# Mutating a nanobody against an EfeO-type cupredoxin-like domain

The target is an EfeO-type cupredoxin-like domain-containing protein from Euryarchaeota.

Target sequence: MTPDTAAAQAARSVTINIVAVDMAFDTDTITVPAGAEVTINLDNQDDSVPHNVSFYTDSSAARAIFIGDLITGPDKVTQTFTAPAEPGTYFFQCDVHPFMSGAFIVE

Starting nanobody, numbered sequentially along the chain: QVQLVESGGGLVQAGGSLRLSCAASGSIISLGVHGWYRQAPGKQRELVAAILRNGKKYYADSVKGRFTLSRDNAKNTVYLQMNSLKPEDTAVYYCNVYPGGDYWGQGTQVTVSS

In silico complex, binder last:
């Protein structure tokens, strides 16, 4: 399958739109394909409140997948990263408001 | 489990300075996000300053230029240098390390008199 290796290496691209408002994300779940190039569009609608979205291997947040920029609302940021190659349930949070979190599902 | 101990608070006159310290147990200080928060009576707890795991720093507009956050991984300690203090800086100050949990110390009182 050597000619087919290049086709199998084609990265999927996915765009995720997430809103931060009233000290909460508008979702508790983000789902992407394994190995995808993920574009995160964060819309921080909380006036004068900083938020980001960072991704970790689990809820201990000991191992980072991607650390998002902190932006003070109202503002928007677009960032990209590569999702894990292994399917599973991972973790996302606002780093400075840890009750703002959810499951990062890679399938 | 992480334990955090804040220290360095006190009573100071307006225009004065204080240096807060946040000592963390274990090696979590080098791995986590470190933030300083404050809560004045009758108000919600607000973020004052933070350093992210990638080294980027954030300061609230109300303290920018007056407060400096630093981290000493060898001492497992985060510092908040507070200069040009104002009465509106009066609050209990908390440090927090966010590996996805709700871990707060007991806080340290800062009182700024006019």

All structures and effects here are computed, not measured, and come from comparing predicted interfaces.

## Round 1: Arg53 to Lys, Tyr58 to Trp

Mutating the binder's Arg53 to Lys and Tyr58 to Trp makes predicted binding stronger, and this variant becomes the baseline. In CDR2, Lys53 still touches target Ile67 and hydrogen-bonds to the Ala62 backbone, but loses the bond to Ala61. Trp58, like tyrosine, covers target Pro50 and Leu70, and adds a hydrogen bond to Thr72. The larger ring may explain the gain, though neither mutation is tested alone.

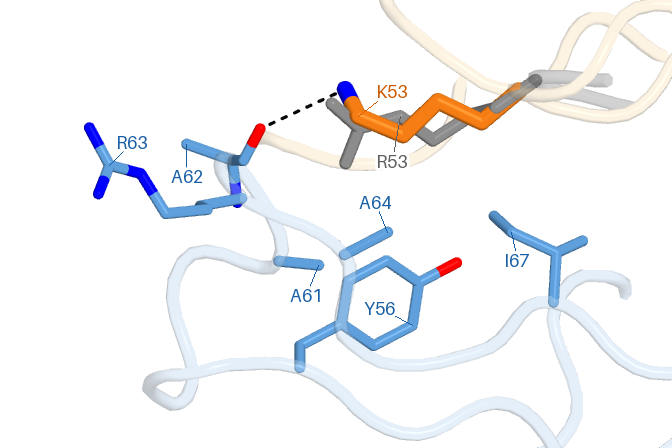
Arg53 to Lys near target Ala61, Ala62 and Ile67, with the old side chain gray, the new one orange and target residues blue. Only one of the repeated predictions is pictured each time, with dashes for its possible hydrogen bonds; the description keeps to bonds found in a majority of the models.

## Round 2: Lys53 to Leu, Trp58 to Lys

With Lys53 to Leu and Trp58 to Lys, the binder is predicted to bind far more loosely. No reliable placement emerges. Leucine's side chain cannot hydrogen-bond to the target's Ala62 backbone, and lysine offers Pro50 and Leu70 no ring; either loss could matter.

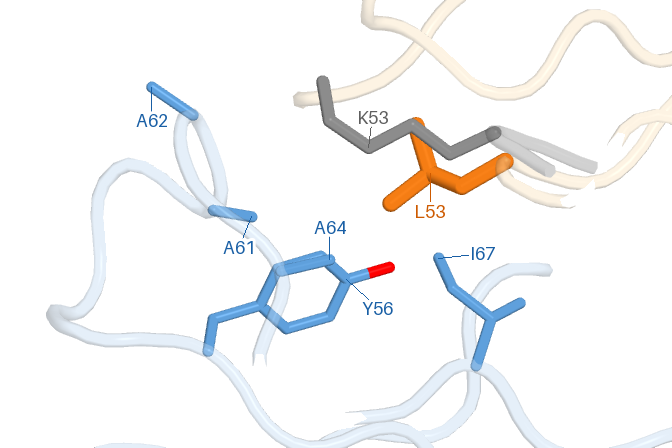
Lys53 to Leu, overlaid on the earlier pose, near target Ala62 and Ile67.

## Round 3: Tyr98 to Ile

According to the prediction, Tyr98 to Ile leaves the binder about as good at holding the target. This CDR3 residue still meets target Val96 and Pro98 and now touches Asp95, while binder Lys53 bonds to the target's Ala61 backbone. An aliphatic side chain apparently serves as well as the ring. The baseline keeps tyrosine.

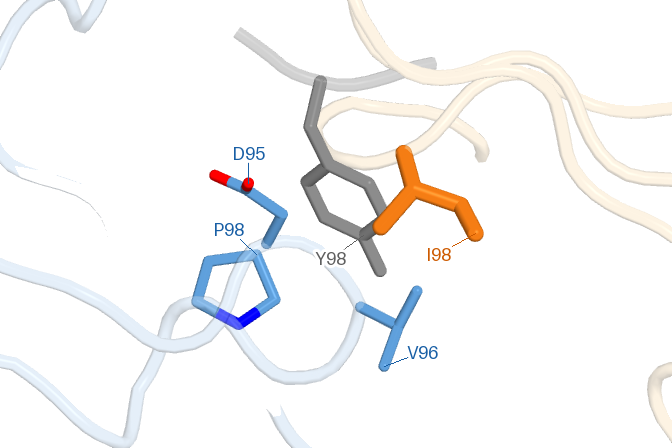
Tyr98 to Ile beside target Asp95, Val96 and Pro98.

## Round 4: Gly101 to Arg

Gly101 to Arg makes predicted binding essentially no different. Neither residue touches the target steadily from this CDR3 position, so the charge finds no partner. Binder Pro99 leaves target Ala61 at no evident cost. The mutation is not kept.

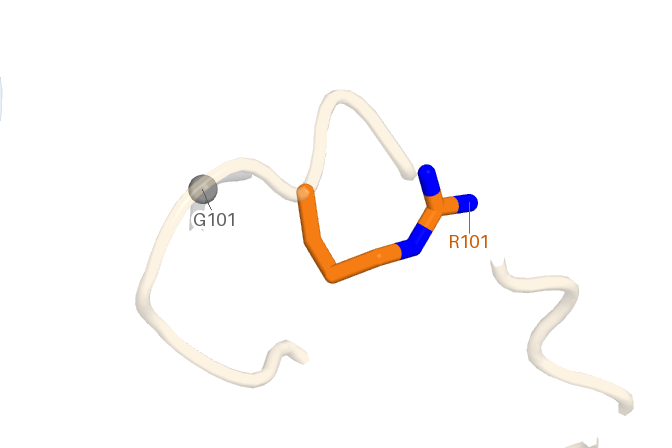
Gly101 to Arg, with no target residue close enough to draw.

## Round 5: Lys56 to Arg, Pro99 to Lys

Once Lys56 to Arg and Pro99 to Lys are introduced, the modelled binder binds far more loosely. Its position becomes uncertain. In the baseline, Lys56 of CDR2 forms a salt bridge with target Asp69, and Pro99 rests on target Ala61. Arginine preserves the charge with different geometry, while lysine at 99 adds length and charge. Their effects cannot be separated.

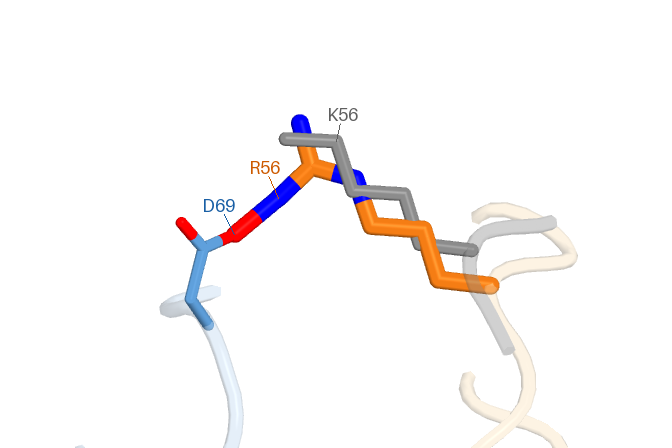
Lys56 to Arg beside target Asp69.

## Round 6: Asn54 to Leu

The prediction is that Asn54 to Leu makes the binder much worse at holding the target. Asn54, in CDR2, lies against target Ile67, seemingly a good partner for leucine, yet no dependable complex forms. The contacts do not explain this; asparagine may support the loop's turn.

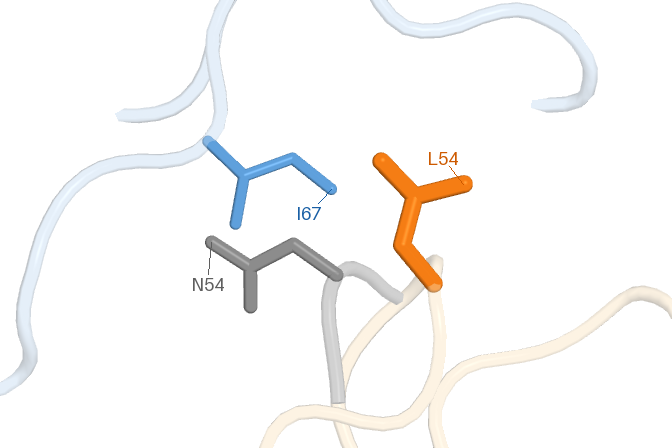
Asn54 to Leu beside target Ile67.

## Round 7: Leu52 to Ile, Asn54 to Ala, Tyr98 to Phe

Together, Leu52 to Ile, Asn54 to Ala and Tyr98 to Phe make predicted binding weaker. In CDR2, Ile52 keeps target Leu70 but loses Ile67, which the short Ala54 also fails to hold. Phe98 retains target Pro98 and trades Val96 for Ala61 and Gln93. Uncovering the hydrophobic Ile67 is a plausible cost, and the baseline stands.

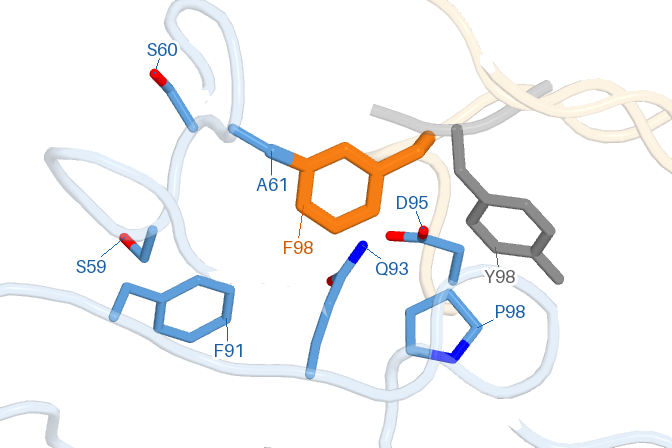
Tyr98 to Phe near target Ala61, Gln93 and Pro98.

## Round 8: Leu52 to Ser, Lys53 to Met, Tyr98 to Leu

With Leu52 to Ser, Lys53 to Met and Tyr98 to Leu, the binder is expected to bind more loosely. Ser52 touches only target Leu70, Met53 keeps Ile67 without the backbone bond, and Leu98 exchanges Val96 and Pro98 for Asp95.

The whole binder shifts. Its Asn54 leaves target Ile67, its Lys56 loses the salt bridge, and its Trp58 slides off Leu70 to lie against Thr72 and bond to the Ser48 backbone. These new contacts apparently fail to compensate.

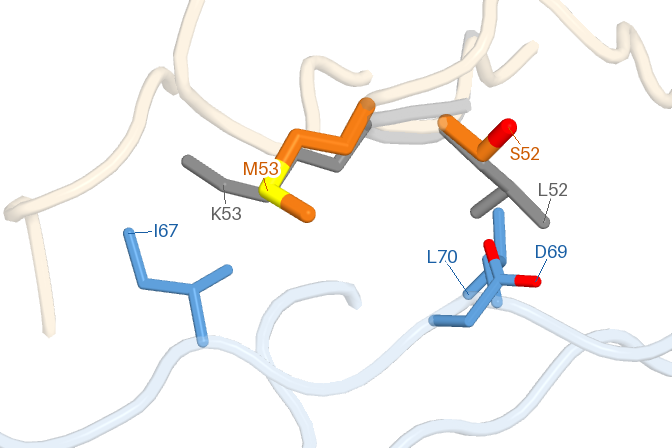
Leu52 to Ser and Lys53 to Met near target Ile67, Asp69 and Leu70, with the old binder overlaid on the new pose.

## Round 9: Trp58 to Leu

According to the prediction, Trp58 to Leu makes the binder far worse at holding the target. No credible binding mode remains. Leucine is hydrophobic, but cannot bond to target Thr72 and probably covers too little of Pro50 and Leu70.

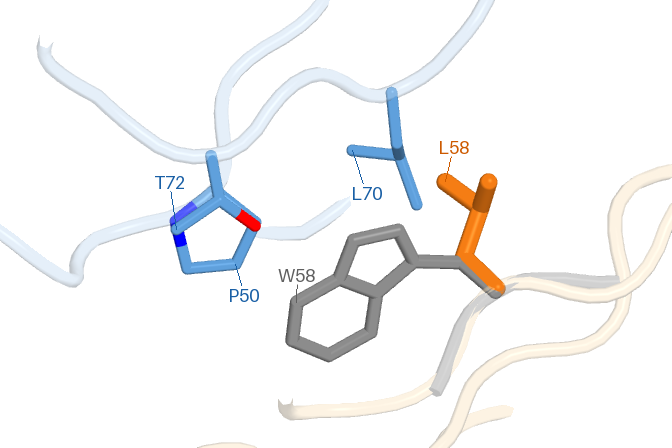
Trp58 to Leu, overlaid on the earlier pose, near target Pro50, Leu70 and Thr72.

## Round 10: Trp58 to Val

Trp58 to Val makes predicted binding much weaker. The binder again cannot be placed reliably. Valine is shorter still than leucine, and the pair of results suggests that target Pro50 and Leu70 need a broad, flat ring.

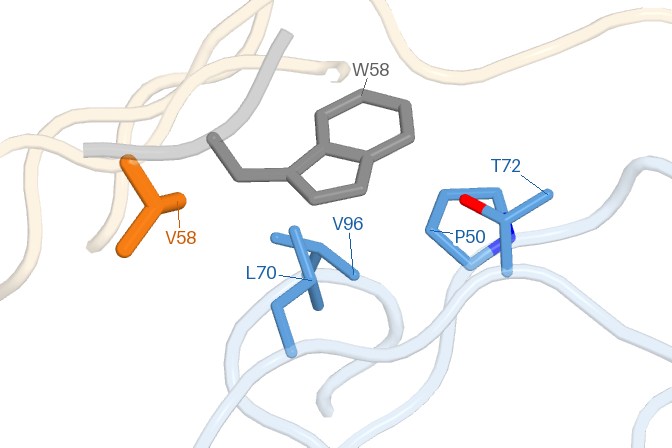
Trp58 to Val near target Pro50, Leu70 and Thr72.

## Round 11: Asn54 to Lys, Trp58 to Tyr, Gly100 to Arg

Once Asn54 to Lys, Trp58 to Tyr and Gly100 to Arg are combined, the modelled binder binds far more loosely. Its orientation is unresolved. Tyr58 supported the starting complex, so suspicion falls more on the long cations: one replaces the asparagine against target Ile67, the other a CDR3 glycine that grazes target Ser60.

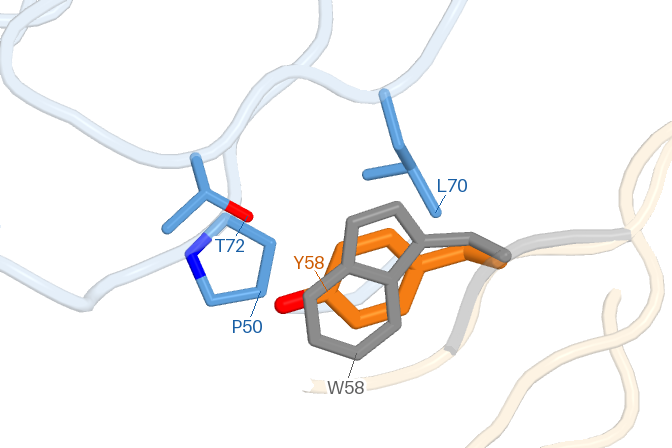
Trp58 to Tyr, overlaid on the earlier pose, near target Pro50, Leu70 and Thr72.

## Round 12: Val33 to Lys

In the prediction, Val33 to Lys makes the binder much worse at holding the target. Val33, in CDR1, sits against target Asp95. Lysine might seem to offer a salt bridge, but no settled complex results, perhaps because the space fits only a compact side chain.

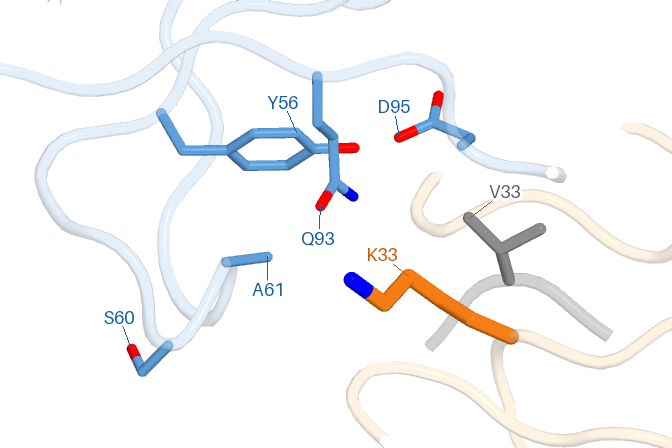
Val33 to Lys near target Tyr56, Gln93 and Asp95.

## Round 13: Leu52 to Met, Lys56 to Arg, Gly100 to Asn

Leu52 to Met, Lys56 to Arg and Gly100 to Asn make predicted binding far weaker. No trustworthy pose survives. The mutations alter the residue spanning target Ile67 and Leu70, the partner of Asp69, and the glycine near Ser60. Arg56 also featured in round 5, which makes it suspect without isolating it.

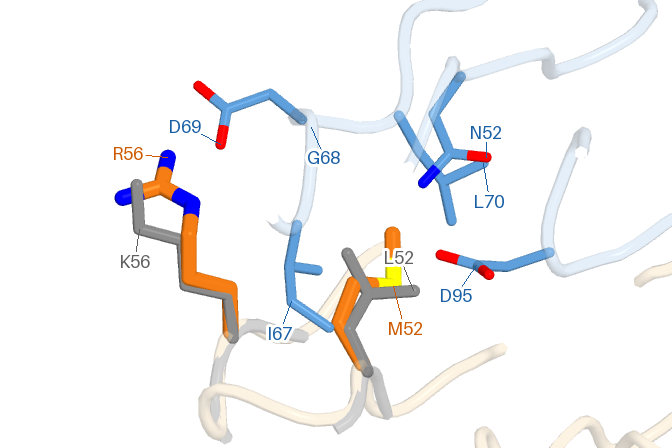
Leu52 to Met and Lys56 to Arg, overlaid on the earlier pose, near target Ile67, Asp69 and Leu70.

## Round 14: Leu52 to Ile, Asn54 to Asp

With Leu52 to Ile and Asn54 to Asp, the binder is predicted to bind much more loosely. It finds no convincing position. Ile52 still allowed a pose in round 7, so aspartate is the likelier cause: its charge may sit poorly against hydrophobic Ile67, close to the target's acidic Asp69.

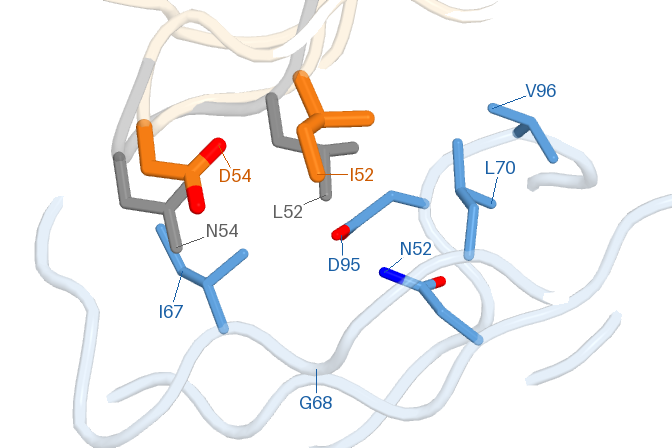
Leu52 to Ile and Asn54 to Asp near target Ile67, Leu70 and Asp95.

## Round 15: Lys53 to Arg, Tyr98 to Ile, Asp102 to Glu

According to the prediction, Lys53 to Arg, Tyr98 to Ile and Asp102 to Glu make the binder better at holding the target. The variant becomes the baseline. Arg53 leaves target Ala62 and Ile67 to lie against Tyr56, hydrogen-bond to it and form a salt bridge with Asp95. Ile98 keeps target Val96 and Pro98, while binder Pro99 leaves Ala61. Position 102, in CDR3, has no steady contact before or after.

Since Ile98 alone was neutral, arginine's broad, charged tip is the likeliest contributor. The starting design's Arg53 lacked these contacts, however, so the surrounding residues probably matter.

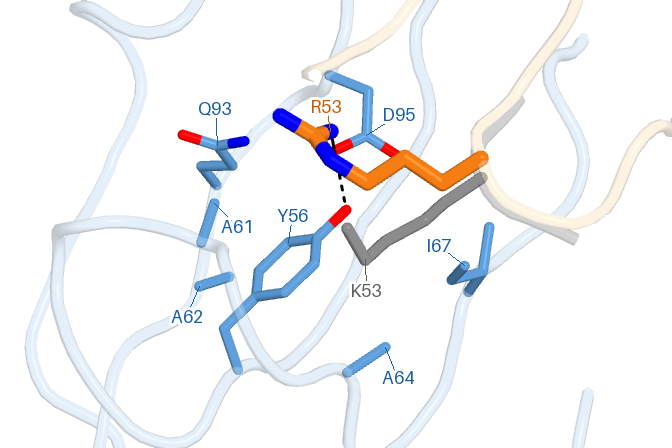
Lys53 to Arg near target Tyr56, Ala62, Ile67 and Asp95.

## Round 16: Pro99 to Ser

Pro99 to Ser makes predicted binding stronger, and the mutation joins the baseline. Proline only brushes target Pro98, and serine has no steady contact, so contacts do not explain the gain. Releasing proline's backbone constraint may let CDR3 settle better.

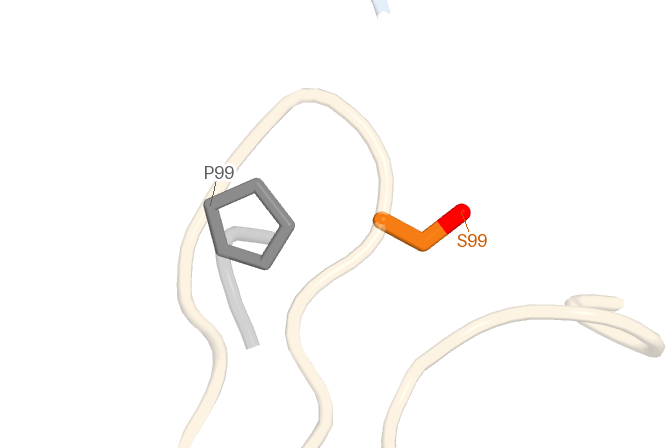
Pro99 to Ser, with the old binder overlaid on the new pose and no target residue close enough to draw.

## Round 17: Arg53 to Ile, Asn54 to Val

Once Arg53 to Ile and Asn54 to Val are introduced, the modelled binder binds more loosely. Ile53 still touches target Tyr56 but gives up the hydrogen bonds to Tyr56 and the Ala61 backbone, along with the Asp95 salt bridge. Val54 only skims target Ile67. A new bond from binder Lys56 to the Ile67 backbone seems insufficient compensation, and the baseline stays.

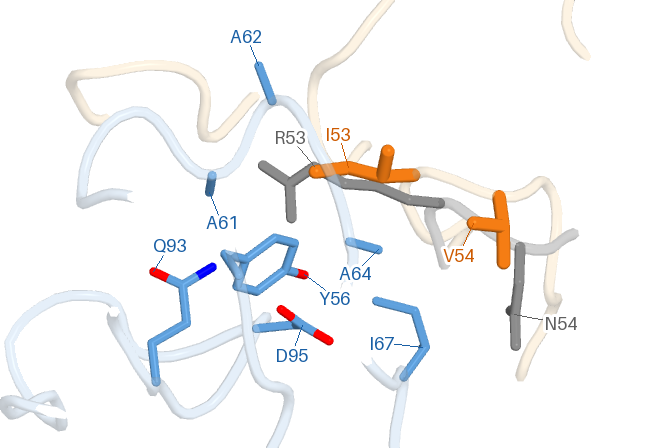
Arg53 to Ile and Asn54 to Val near target Tyr56, Ala61, Ile67 and Asp95.

## Round 18: Leu52 to Met, Asn54 to Phe, Ile98 to Trp

The prediction is that Leu52 to Met, Asn54 to Phe and Ile98 to Trp make the binder far worse at holding the target. No reliable arrangement appears. Longer or bulkier side chains replace those facing target Ile67, Leu70, Val96 and Pro98. Crowding is plausible, though no single mutation can be blamed.

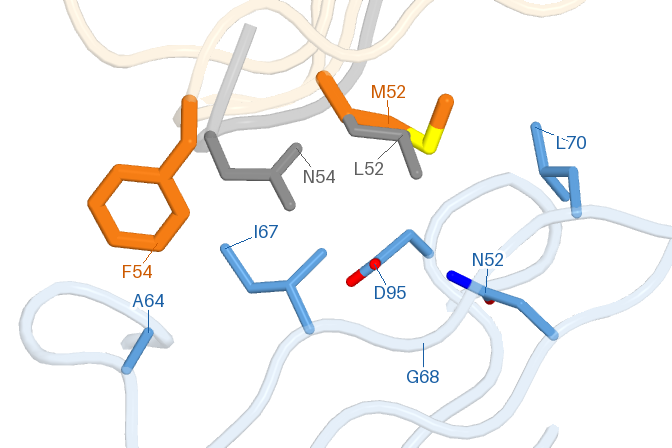
Leu52 to Met and Asn54 to Phe, overlaid on the earlier pose, near target Ile67 and Leu70.

## Round 19: His34 to Asn, Ser99 to Pro, Gly101 to Arg

His34 to Asn, Ser99 to Pro and Gly101 to Arg make predicted binding much weaker. Positions 34, in CDR1, and 101 have no steady target contact before or after, and Pro99 only grazes target Ala61 and Gln93. Yet binder Arg53 loses its salt bridge to target Asp95. The effect is probably indirect: restoring proline reverses an earlier gain, and His34 may support the binding loops.

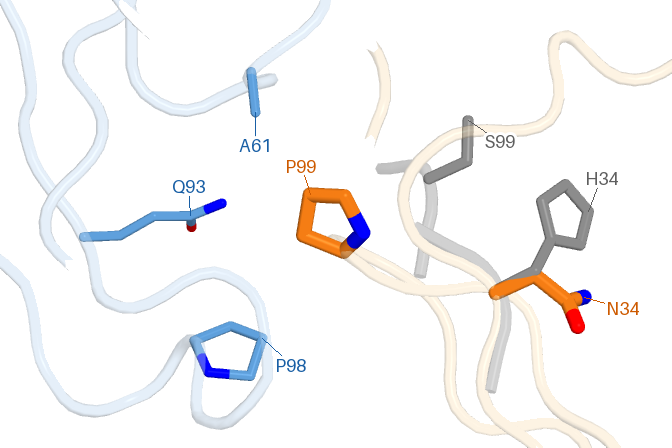
Ser99 to Pro and His34 to Asn near target Ala61, Gln93 and Pro98, with the old binder overlaid on the new pose.

## The final design and what the target wants

The best design is the baseline from round 16. It carries Tyr58 to Trp, Tyr98 to Ile, Pro99 to Ser and Asp102 to Glu, with Arg53 restored. Its interface is confidently modelled, and its predicted binding is far stronger than at the start.

Final sequence: QVQLVESGGGLVQAGGSLRLSCAASGSIISLGVHGWYRQAPGKQRELVAAILRNGKKWYADSVKGRFTLSRDNAKNTVYLQMNSLKPEDTAVYYCNVISGGEYWGQGTQVTVSS

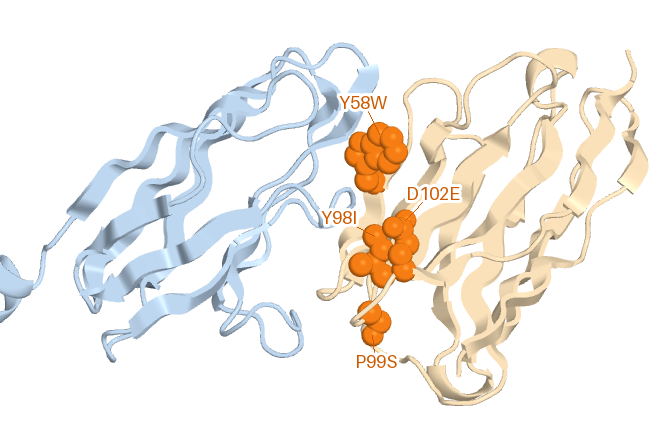
The final complex, with the target pale blue, the binder pale orange and side chains that differ from the start as orange spheres.

The predictions favor an interface carried mainly by CDR2. Binder position 58 needs a large aromatic, preferably tryptophan, to cover target Pro50 and Leu70 and bond to Thr72. Leucine at 52 spans target Ile67 and Leu70, with asparagine at 54 also against Ile67. Positive side chains meet the target's aspartates: Lys56 pairs with Asp69, and Arg53 with Asp95 while also engaging Tyr56 and the Ala61 backbone.

Outside CDR2, the predictions favor compact Val33 against target Asp95, framework Leu47 against Val96, a hydrophobic residue such as Ile98 against Val96 and Pro98, and serine over proline at binder position 99. They disfavor smaller aliphatic residues at 58, lysine at 33 and leucine at 54. Every other replacement of Leu52, Asn54 or Lys56, and every nonpolar residue tried at 53, also accompanied weaker predicted binding, though only in combinations.